The target was an NF045616 family extracytoplasmic (lipo)protein from Acinetobacter.

Target sequence: MKIYFLTILSSFFVLSIGCAQPINHELKIGIKNSDHLCLFTENSKTYLDETNSFLVFISEIQVQGGYIHIYSREYKNRKFPINEKDCIPIPLSAIKFNTPYSINLETNKNFTTDICVNNTENKIKVEYLVAGKLNCS

Starting nanobody, numbered sequentially along its chain: EVQLVESGGGLVQAGGSLGLSCSASGLISSILYVGWYRQAPGKQREFVARIYVGDITKYADTVKGRFTISRDNAKNTVYLQMNSLKPEDTAVYYCSSGSLPYIQYWGQGTLVTVSS

Modelled complex:
Amino acid sequence: MKIYFLTILSSFFVLSIGCAQPINHELKIGIKNSDHLCLFTENSKTYLDETNSFLVFISEIQVQGGYIHIYSREYKNRKFPINEKDCIPIPLSAIKFNTPYSINLETNKNFTTDICVNNTENKIKVEYLVAGKLNCS
Amino acid sequence: EVQLVESGGGLVQAGGSLGLSCSASGLISSILYVGWYRQAPGKQREFVARIYVGDITKYADTVKGRFTISRDNAKNTVYLQMNSLKPEDTAVYYCSSGSLPYIQYWGQGTLVTVSS
């Protein structure tokens, strides 16, 4: 049937294109000492380049889908934060409660998550946002 | 969405210089970085340079000291200045953005040919 021939061609082209694209990875966020976010990857296959550096970026997500950059920092000669014990601390004073943020850690790979930080009844909690969500619960 | 348009490619002699431009439009506030990648015939696409929000830059080892990435925020344009060009720099150069929330956008590419 002619239909089977077209399906095979489509699969072939997809394989040829997909090999070169970067893939975003999940970034993990904890709370440290009730006053810091704690960024880590849980990905042991990450390698730094010869500069031994990585970058952290935080942007506020806008209700119309725009972004406002609020924080960036390059870390050089610092142990890569694979485990929570080695995490990158970000002071909660750098962000607002009940406000959506995109958090990114860039190496030879991009680790990312979108979050809100909620403070309800003196409990600080991280809400992970699904892709495309622009607001906190 | 982000749209990217490259320009500035052409033929240049070894040892020469060439400047590339990448104009960005669309949801520009979503851009975390704009970068350059290149692909020579029969080879995999490789990283060349990136400029991040906050003007942090990174370079591939093969271009450090010869290439400079910069931007003009008023024009939403990223530049790649290529000096001391070698025949192995011959490739199609692609502009790319890493944009929130985890989307990479690409331009159509511009050809750079470095002759001996």

Nothing was measured in the lab: every structure and every effect on binding was predicted computationally.

## Design 1

Consequence of Val53→Leu + Tyr102→Phe: much weaker predicted binding than the reference, the best design so far (here the starting nanobody). In CDR2, Val53 had packed against target Phe57 and His69. In CDR3, Tyr102 had touched target Thr112 and hydrogen-bonded to target Asn24 and Asp114. The variant had no reliable pose. Losing the hydroxyl near Asp114 or crowding the aromatic patch with leucine could each have been responsible.

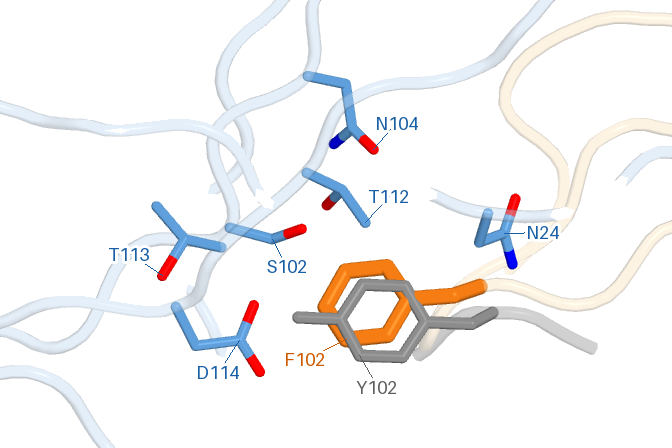
Tyr102→Phe near target Asn24, Thr112 and Asp114, with the old side chain in gray, the new one in orange and target residues in blue. Each close-up shows one of several predicted models, with close polar atoms joined by dashes; some don't hold up in repeat predictions, and the text doesn't count them.

## Design 2

Against the target, Lys58→Arg + Gln104→Glu made for a worse predicted binder. Lys58 in CDR2 had rested on target Leu55, and Gln104 in CDR3 on target Pro22. The variant could not be placed with confidence, and those old contacts did not explain the decline.

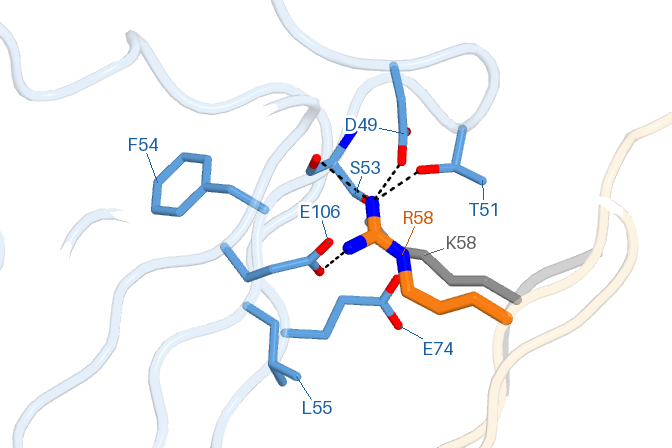
Lys58→Arg among target Ser53, Leu55, Glu74 and Glu106.

## Design 3

With Ser29→Ala + Tyr52→Asn swapped in, the nanobody ended up a far weaker binder in the prediction. Ser29 in CDR1 had hydrogen-bonded to the backbone of target Tyr67, while Tyr52 in CDR2 had covered target Leu55, Phe57 and Glu106. No dependable pose emerged. Alanine has no hydroxyl and asparagine cannot cover as much surface as a ring, so both may have contributed.

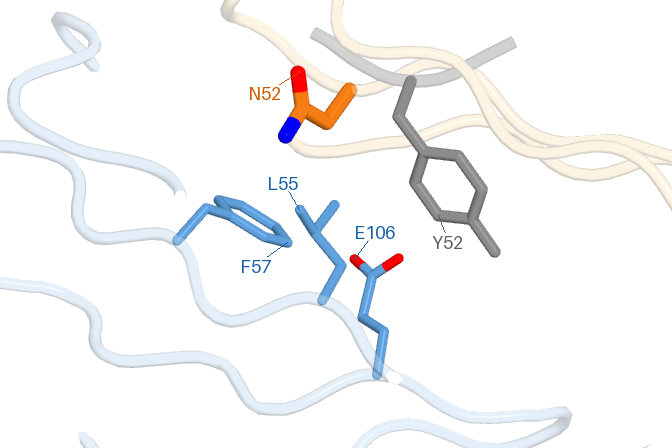
Tyr52→Asn beside target Leu55, Phe57 and Glu106.

## Design 4

Leu27→Asn + Ile56→Asn + Tyr102→Leu was likely, by the prediction, to be highly detrimental to binding. Leu27 in CDR1 had only grazed target Gly65 and Gly66, but Ile56 in CDR2 had packed against target Leu55 and Glu74. The pose became uncertain. Plausibly, asparagine gave up nonpolar packing at 56, while leucine at 102 offered target Asp114 no polar side chain.

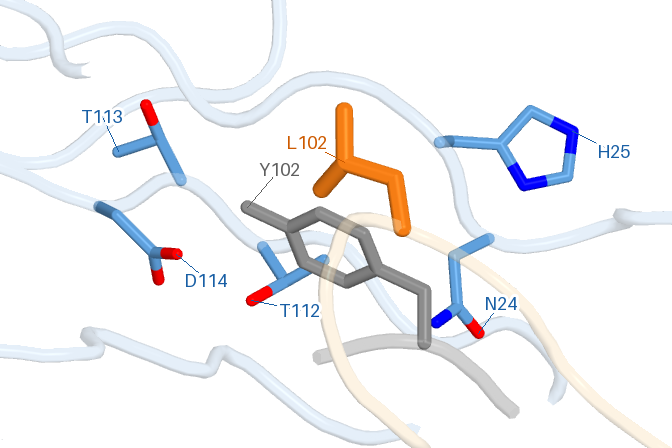
Tyr102→Leu near target Asn24, Thr112 and Asp114.

## Design 5

Modelling Lys58→Arg + Leu100→Ile + Gln104→Asp suggested much poorer binding. Leu100 in CDR3 had lain against target Tyr67 and Ser102, and isoleucine, which branches closer to the backbone, may have fitted there less well. With no trustworthy pose, its effect could not be separated from the changes beside target Leu55 and Pro22.

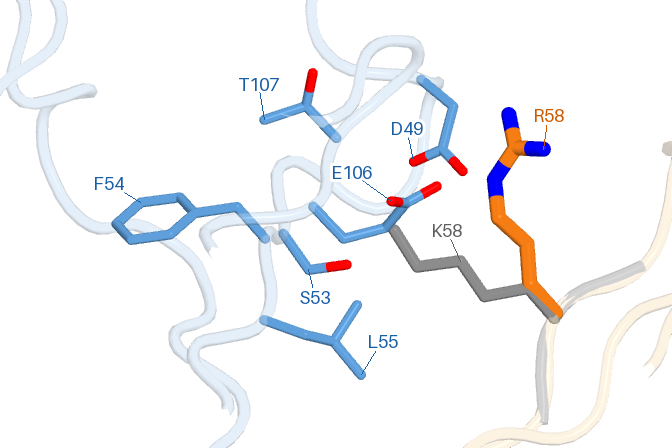
Lys58→Arg near target Ser53, Leu55 and Thr107, with the variant laid onto the earlier design's pose.

## Design 6

Leu32→Asn + Gly54→Ser + Leu100→Ser left the binder's predicted hold far looser than the reference's. Leu32 in CDR1 had packed against target Asn104, and Gly54 in CDR2 had just brushed target Ser72. The binding position was unresolved. Replacing both leucines with small polar residues probably removed useful packing, including that of position 100 on target Tyr67.

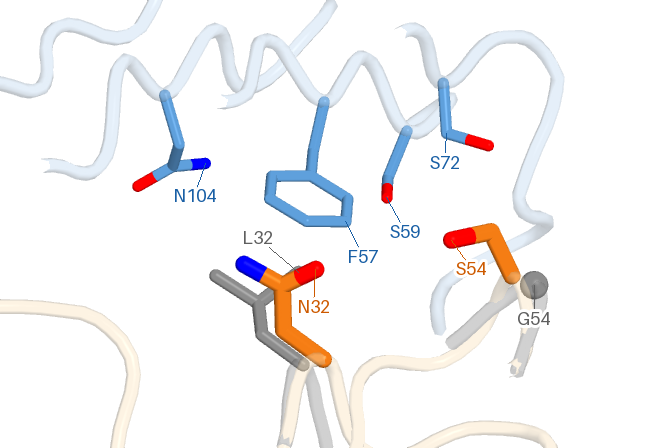
Leu32→Asn + Gly54→Ser near target Phe57, Ser72 and Asn104, with the variant laid onto the earlier design's pose.

## Design 7

Consequence of Lys58→Arg + Gly98→Ile + Gln104→Asp: weakened predicted binding. In a shifted pose, Arg58 traded packing on target Leu55 for hydrogen bonds to target Ser53 and the Thr107 backbone. CDR3 position 98, previously without a steady contact, just reached target Asn24, and Asp104 hydrogen-bonded to that residue and the target's Ile23 backbone.

Binder Leu32 moved from target Asn104 to Tyr67, while binder Ser30 and Ile56 each lost a contact. The new hydrogen bonds were not enough to improve the design, and the contacts did not show why.

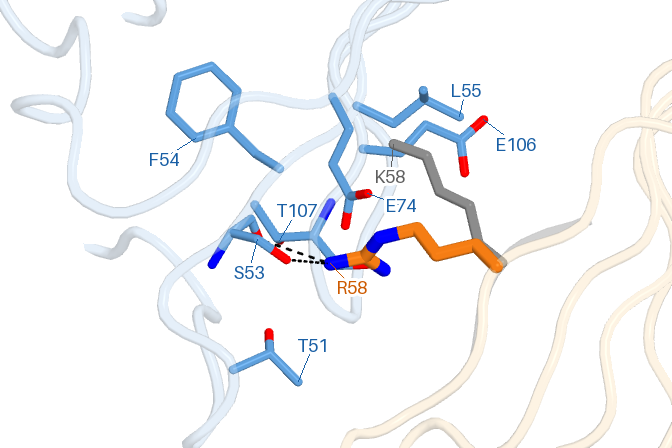
Lys58→Arg near target Ser53, Leu55 and Thr107, with the old binder laid onto the new pose.

## Design 8

Against the target, Tyr33→Trp + Leu100→Gln + Tyr102→Lys made for an essentially unchanged binder in the prediction. The pose shifted, and CDR1 position 33 went from grazing target Glu106 to packing on target Ile23, as framework Tyr37 now also did. Gln100 gave up leucine's packing but hydrogen-bonded to target Asp114, while Lys102 kept only a faint contact with target Asn24. Gains and losses appeared to cancel, and the reference stayed.

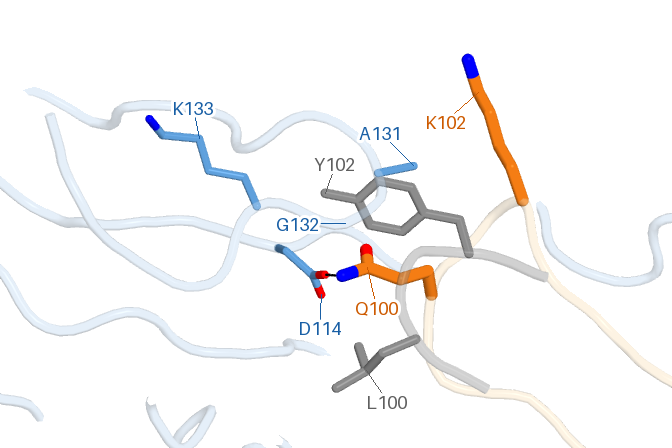
Leu100→Gln + Tyr102→Lys near target Asp114, Ala131 and Gly132, with the old binder laid onto the new pose.

## Design 9

With Tyr102→Gln + Gln104→Ile swapped in, the nanobody ended up a much weaker predicted binder, with no convincing pose. Glutamine may have been unable to reproduce tyrosine's combination of packing on target Thr112 and bonding to Asp114. Isoleucine also removed the polar side chain beside target Pro22.

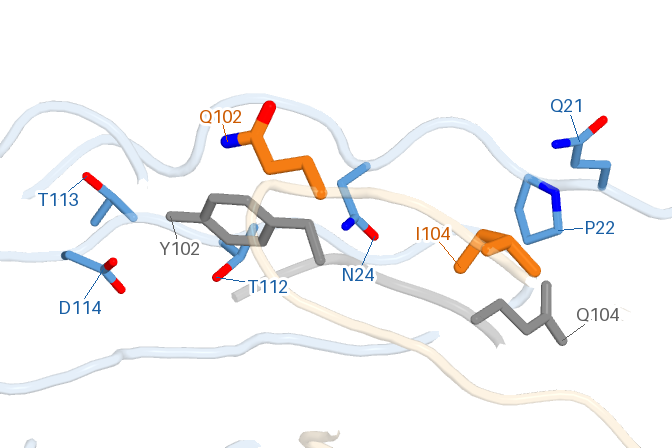
Tyr102→Gln + Gln104→Ile near target Pro22, Asn24, Thr112 and Asp114.

## Design 10

Gly98→Ile + Tyr102→Arg + Gln104→Glu was predicted to be beneficial for binding. Ile98 packed against target Ile23 and Asn24, where glycine had made no steady contact. Arg102 kept the packing on target Thr112 and replaced tyrosine's hydrogen bonds with a salt bridge to target Asp114. Glu104 still touched target Pro22 and added hydrogen bonds to the backbone of Ile23 and Asn24, the kind of partner a carboxylate suits.

The pose shifted, bringing binder Leu32 onto target Tyr67 and framework Tyr37 and Phe47 onto target Ile23 and Asn108, respectively. Ile98 and Glu104 had each appeared in a poorer design, so the gain could be credited only to the combination. All three were carried forward as the new reference.

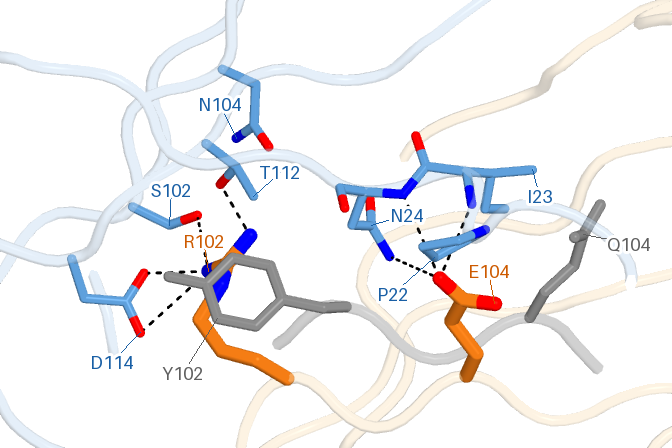
Tyr102→Arg + Gln104→Glu near target Pro22, Ile23, Asn24, Thr112 and Asp114.

## Design 11

Modelling Ser30→Gln + Leu32→Thr + Val53→Asp suggested far poorer binding than the new reference. Ser30 in CDR1 had only skimmed target Gly65 and Tyr67, but Leu32 and Val53 had both packed against target Phe57 and Tyr67. No reliable pose remained. A shorter side chain and a negative charge were probably poor partners for those rings.

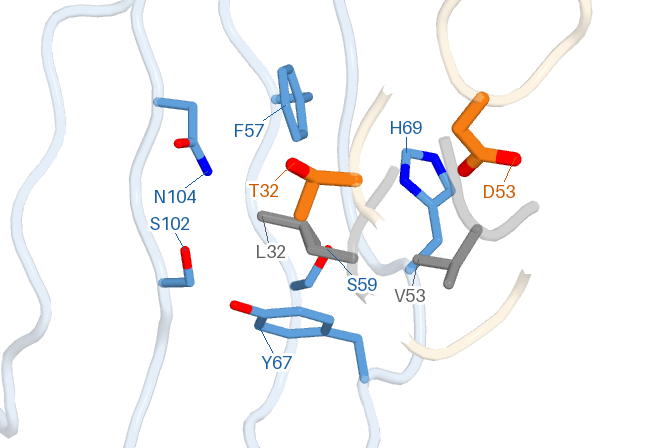
Leu32→Thr + Val53→Asp near target Phe57, Tyr67 and His69.

## Design 12

Ser30→Pro + Tyr33→Leu + Tyr52→Glu left the predicted hold on the target much looser. The binder took a different pose, with Pro30 against target Ser59 and Tyr67, but neither Leu33 nor Glu52 made a steady contact. Tyr33's contacts had been light, whereas Tyr52 had covered target Leu55 and Phe57 and hydrogen-bonded to target Glu106. Exchanging that ring for a carboxylate beside another carboxylate was a likely cost.

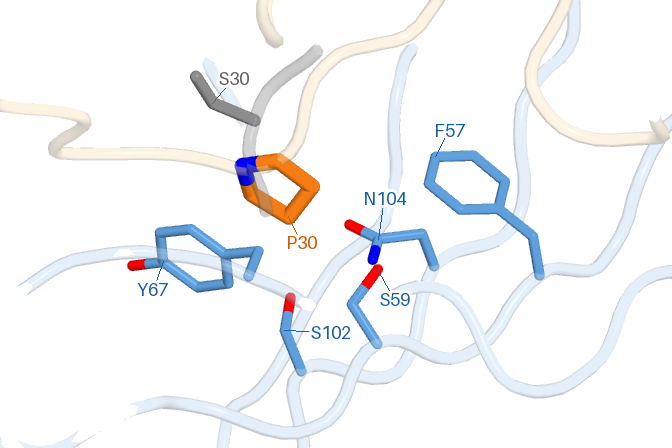
Ser30→Pro near target Ser59 and Tyr67, with the old binder laid onto the new pose.

## Design 13

Consequence of Arg50→Gln + Val53→Glu + Tyr59→Arg, all in CDR2: greatly weakened predicted binding. Arg50 had formed a salt bridge with target Glu106, while Tyr59 had scarcely reached target Asp49. The variant could not be positioned reliably. Neutral glutamine could not keep the salt bridge, and Glu53 presumably mismatched the target's Phe57 and Tyr67.

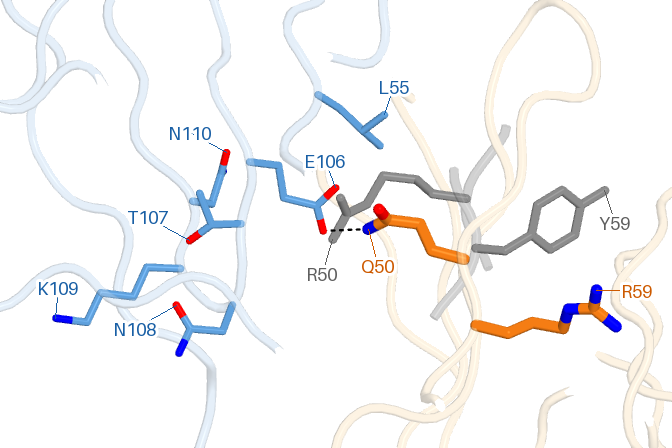
Arg50→Gln + Tyr59→Arg near target Glu106, Thr107 and Asn108.

## Design 14

Against the target, Tyr33→Glu + Pro101→Phe made for a far worse predicted binder. Tyr33 had lightly touched target Ile23, Asn24, Glu106 and Asn110, and Pro101 in CDR3 had packed against target Ala131 and Gly132. The pose was uncertain. Glutamate may have been repelled by Glu106, or losing proline may have changed the shape of CDR3.

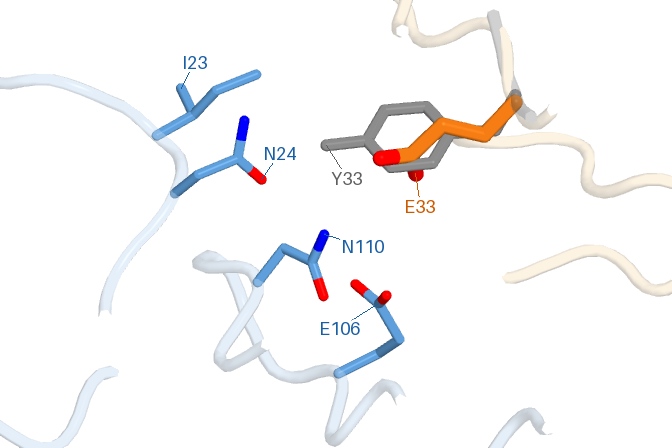
Tyr33→Glu near target Ile23, Asn24, Glu106 and Asn110, with the variant laid onto the earlier design's pose.

## Design 15

With Leu100→Tyr swapped in, the nanobody ended up a stronger predicted binder. Leucine had packed against target Gly65, Tyr67 and Leu134. Tyrosine kept those contacts, extended to target Ile61 and Gly132, and hydrogen-bonded to the backbone of target Gly132 and Lys133. The site seemed to suit a larger ring with a polar tip. This mutation alone accounted for the gain, and it was carried into the reference.

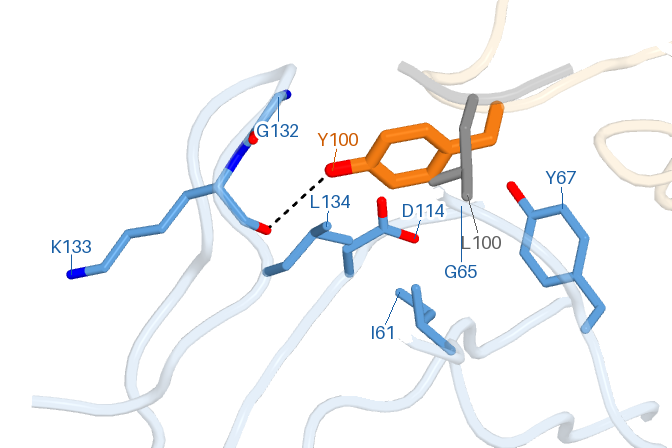
Leu100→Tyr among target Ile61, Gly65, Tyr67, Gly132, Lys133 and Leu134.

## Design 16

Tyr52→Trp was likely, relative to the reference, to be neutral for predicted binding. Tryptophan kept the packing on target Leu55, Phe57 and Glu106 and the hydrogen bond to Glu106, and it also reached target Asn104 and Asn110. Framework Asp61 gained contact with target Asp49, despite their like charges, while binder Leu32, Val53 and Lys58 each lost a contact. Either ring appeared to serve, and Tyr52 was retained.

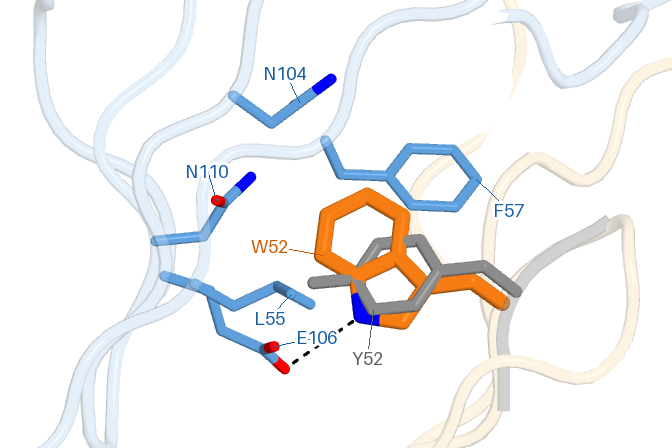
Tyr52→Trp among target Leu55, Phe57, Asn104, Glu106 and Asn110.

## Design 17

Modelling Ser96→Glu + Ile98→Phe, both in CDR3, suggested better binding. Phe98 kept isoleucine's packing on target Asn24 and extended to target Thr112. Glu96, like serine, only grazed target Ile23, now brushing Asn24 too. Binder Asp61 again met target Asp49, while binder Tyr33, Arg45 and Lys58 each lost a contact. The ring's wider reach was a plausible source of the gain, though neither mutation was tested alone. Both were kept.

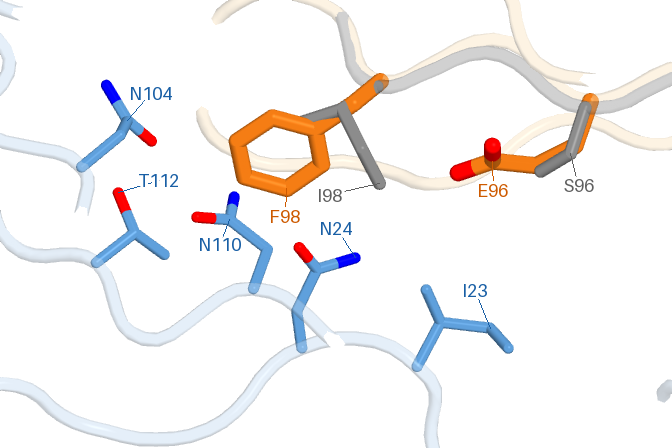
Ser96→Glu + Ile98→Phe near target Ile23, Asn24 and Thr112.

## Overall result

Design 17 was the best, carrying Ser96→Glu + Gly98→Phe + Leu100→Tyr + Tyr102→Arg + Gln104→Glu. Its interface was modelled with confidence, and its predicted binding was far better than the starting nanobody's.

Final sequence: EVQLVESGGGLVQAGGSLGLSCSASGLISSILYVGWYRQAPGKQREFVARIYVGDITKYADTVKGRFTISRDNAKNTVYLQMNSLKPEDTAVYYCESFSYPRIEYWGQGTLVTVSS

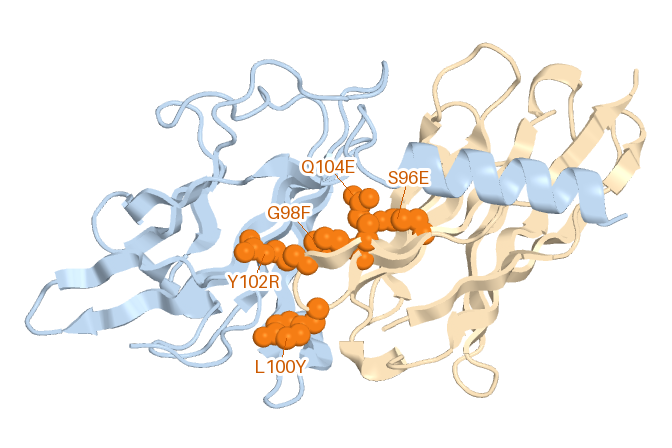
The whole final complex, with the target in pale blue, the binder in pale orange and the side chains that differ from the start as orange spheres.

## What the predictions favored

All the retained mutations lay in CDR3. The clearest preference was for tyrosine at binder position 100, packed between target Tyr67 and Leu134 and bonded to the Gly132 backbone. The predictions also favored, in combination, a large nonpolar residue at 98 against target Asn24 and Thr112, arginine at 102 opposite target Asp114, and glutamate at 104 facing the target's Ile23 and Asn24 backbone. Binder Pro101 rested on target Ala131 and Gly132, while the role of Glu96 remained unclear.

Elsewhere, the predictions favored keeping the original chemistry. Nonpolar binder Leu32, Val53 and Ile56 covered the patch around target Phe57 and Tyr67. Position 52 suited an aromatic ring able to donate a hydrogen bond to target Glu106, which also paired with binder Arg50. Framework Tyr37 and Trp106 packed against target Ile23, and framework Asp61 hydrogen-bonded to the target loop from Asp49 to Thr51.

The predictions disfavored designs with polar or acidic replacements at binder positions 32, 52, 53 and 56, glutamate at 33, or an uncharged replacement for Tyr102. Every design with Arg58 also fared worse. These mutations always came with others, so they marked risks rather than proven causes.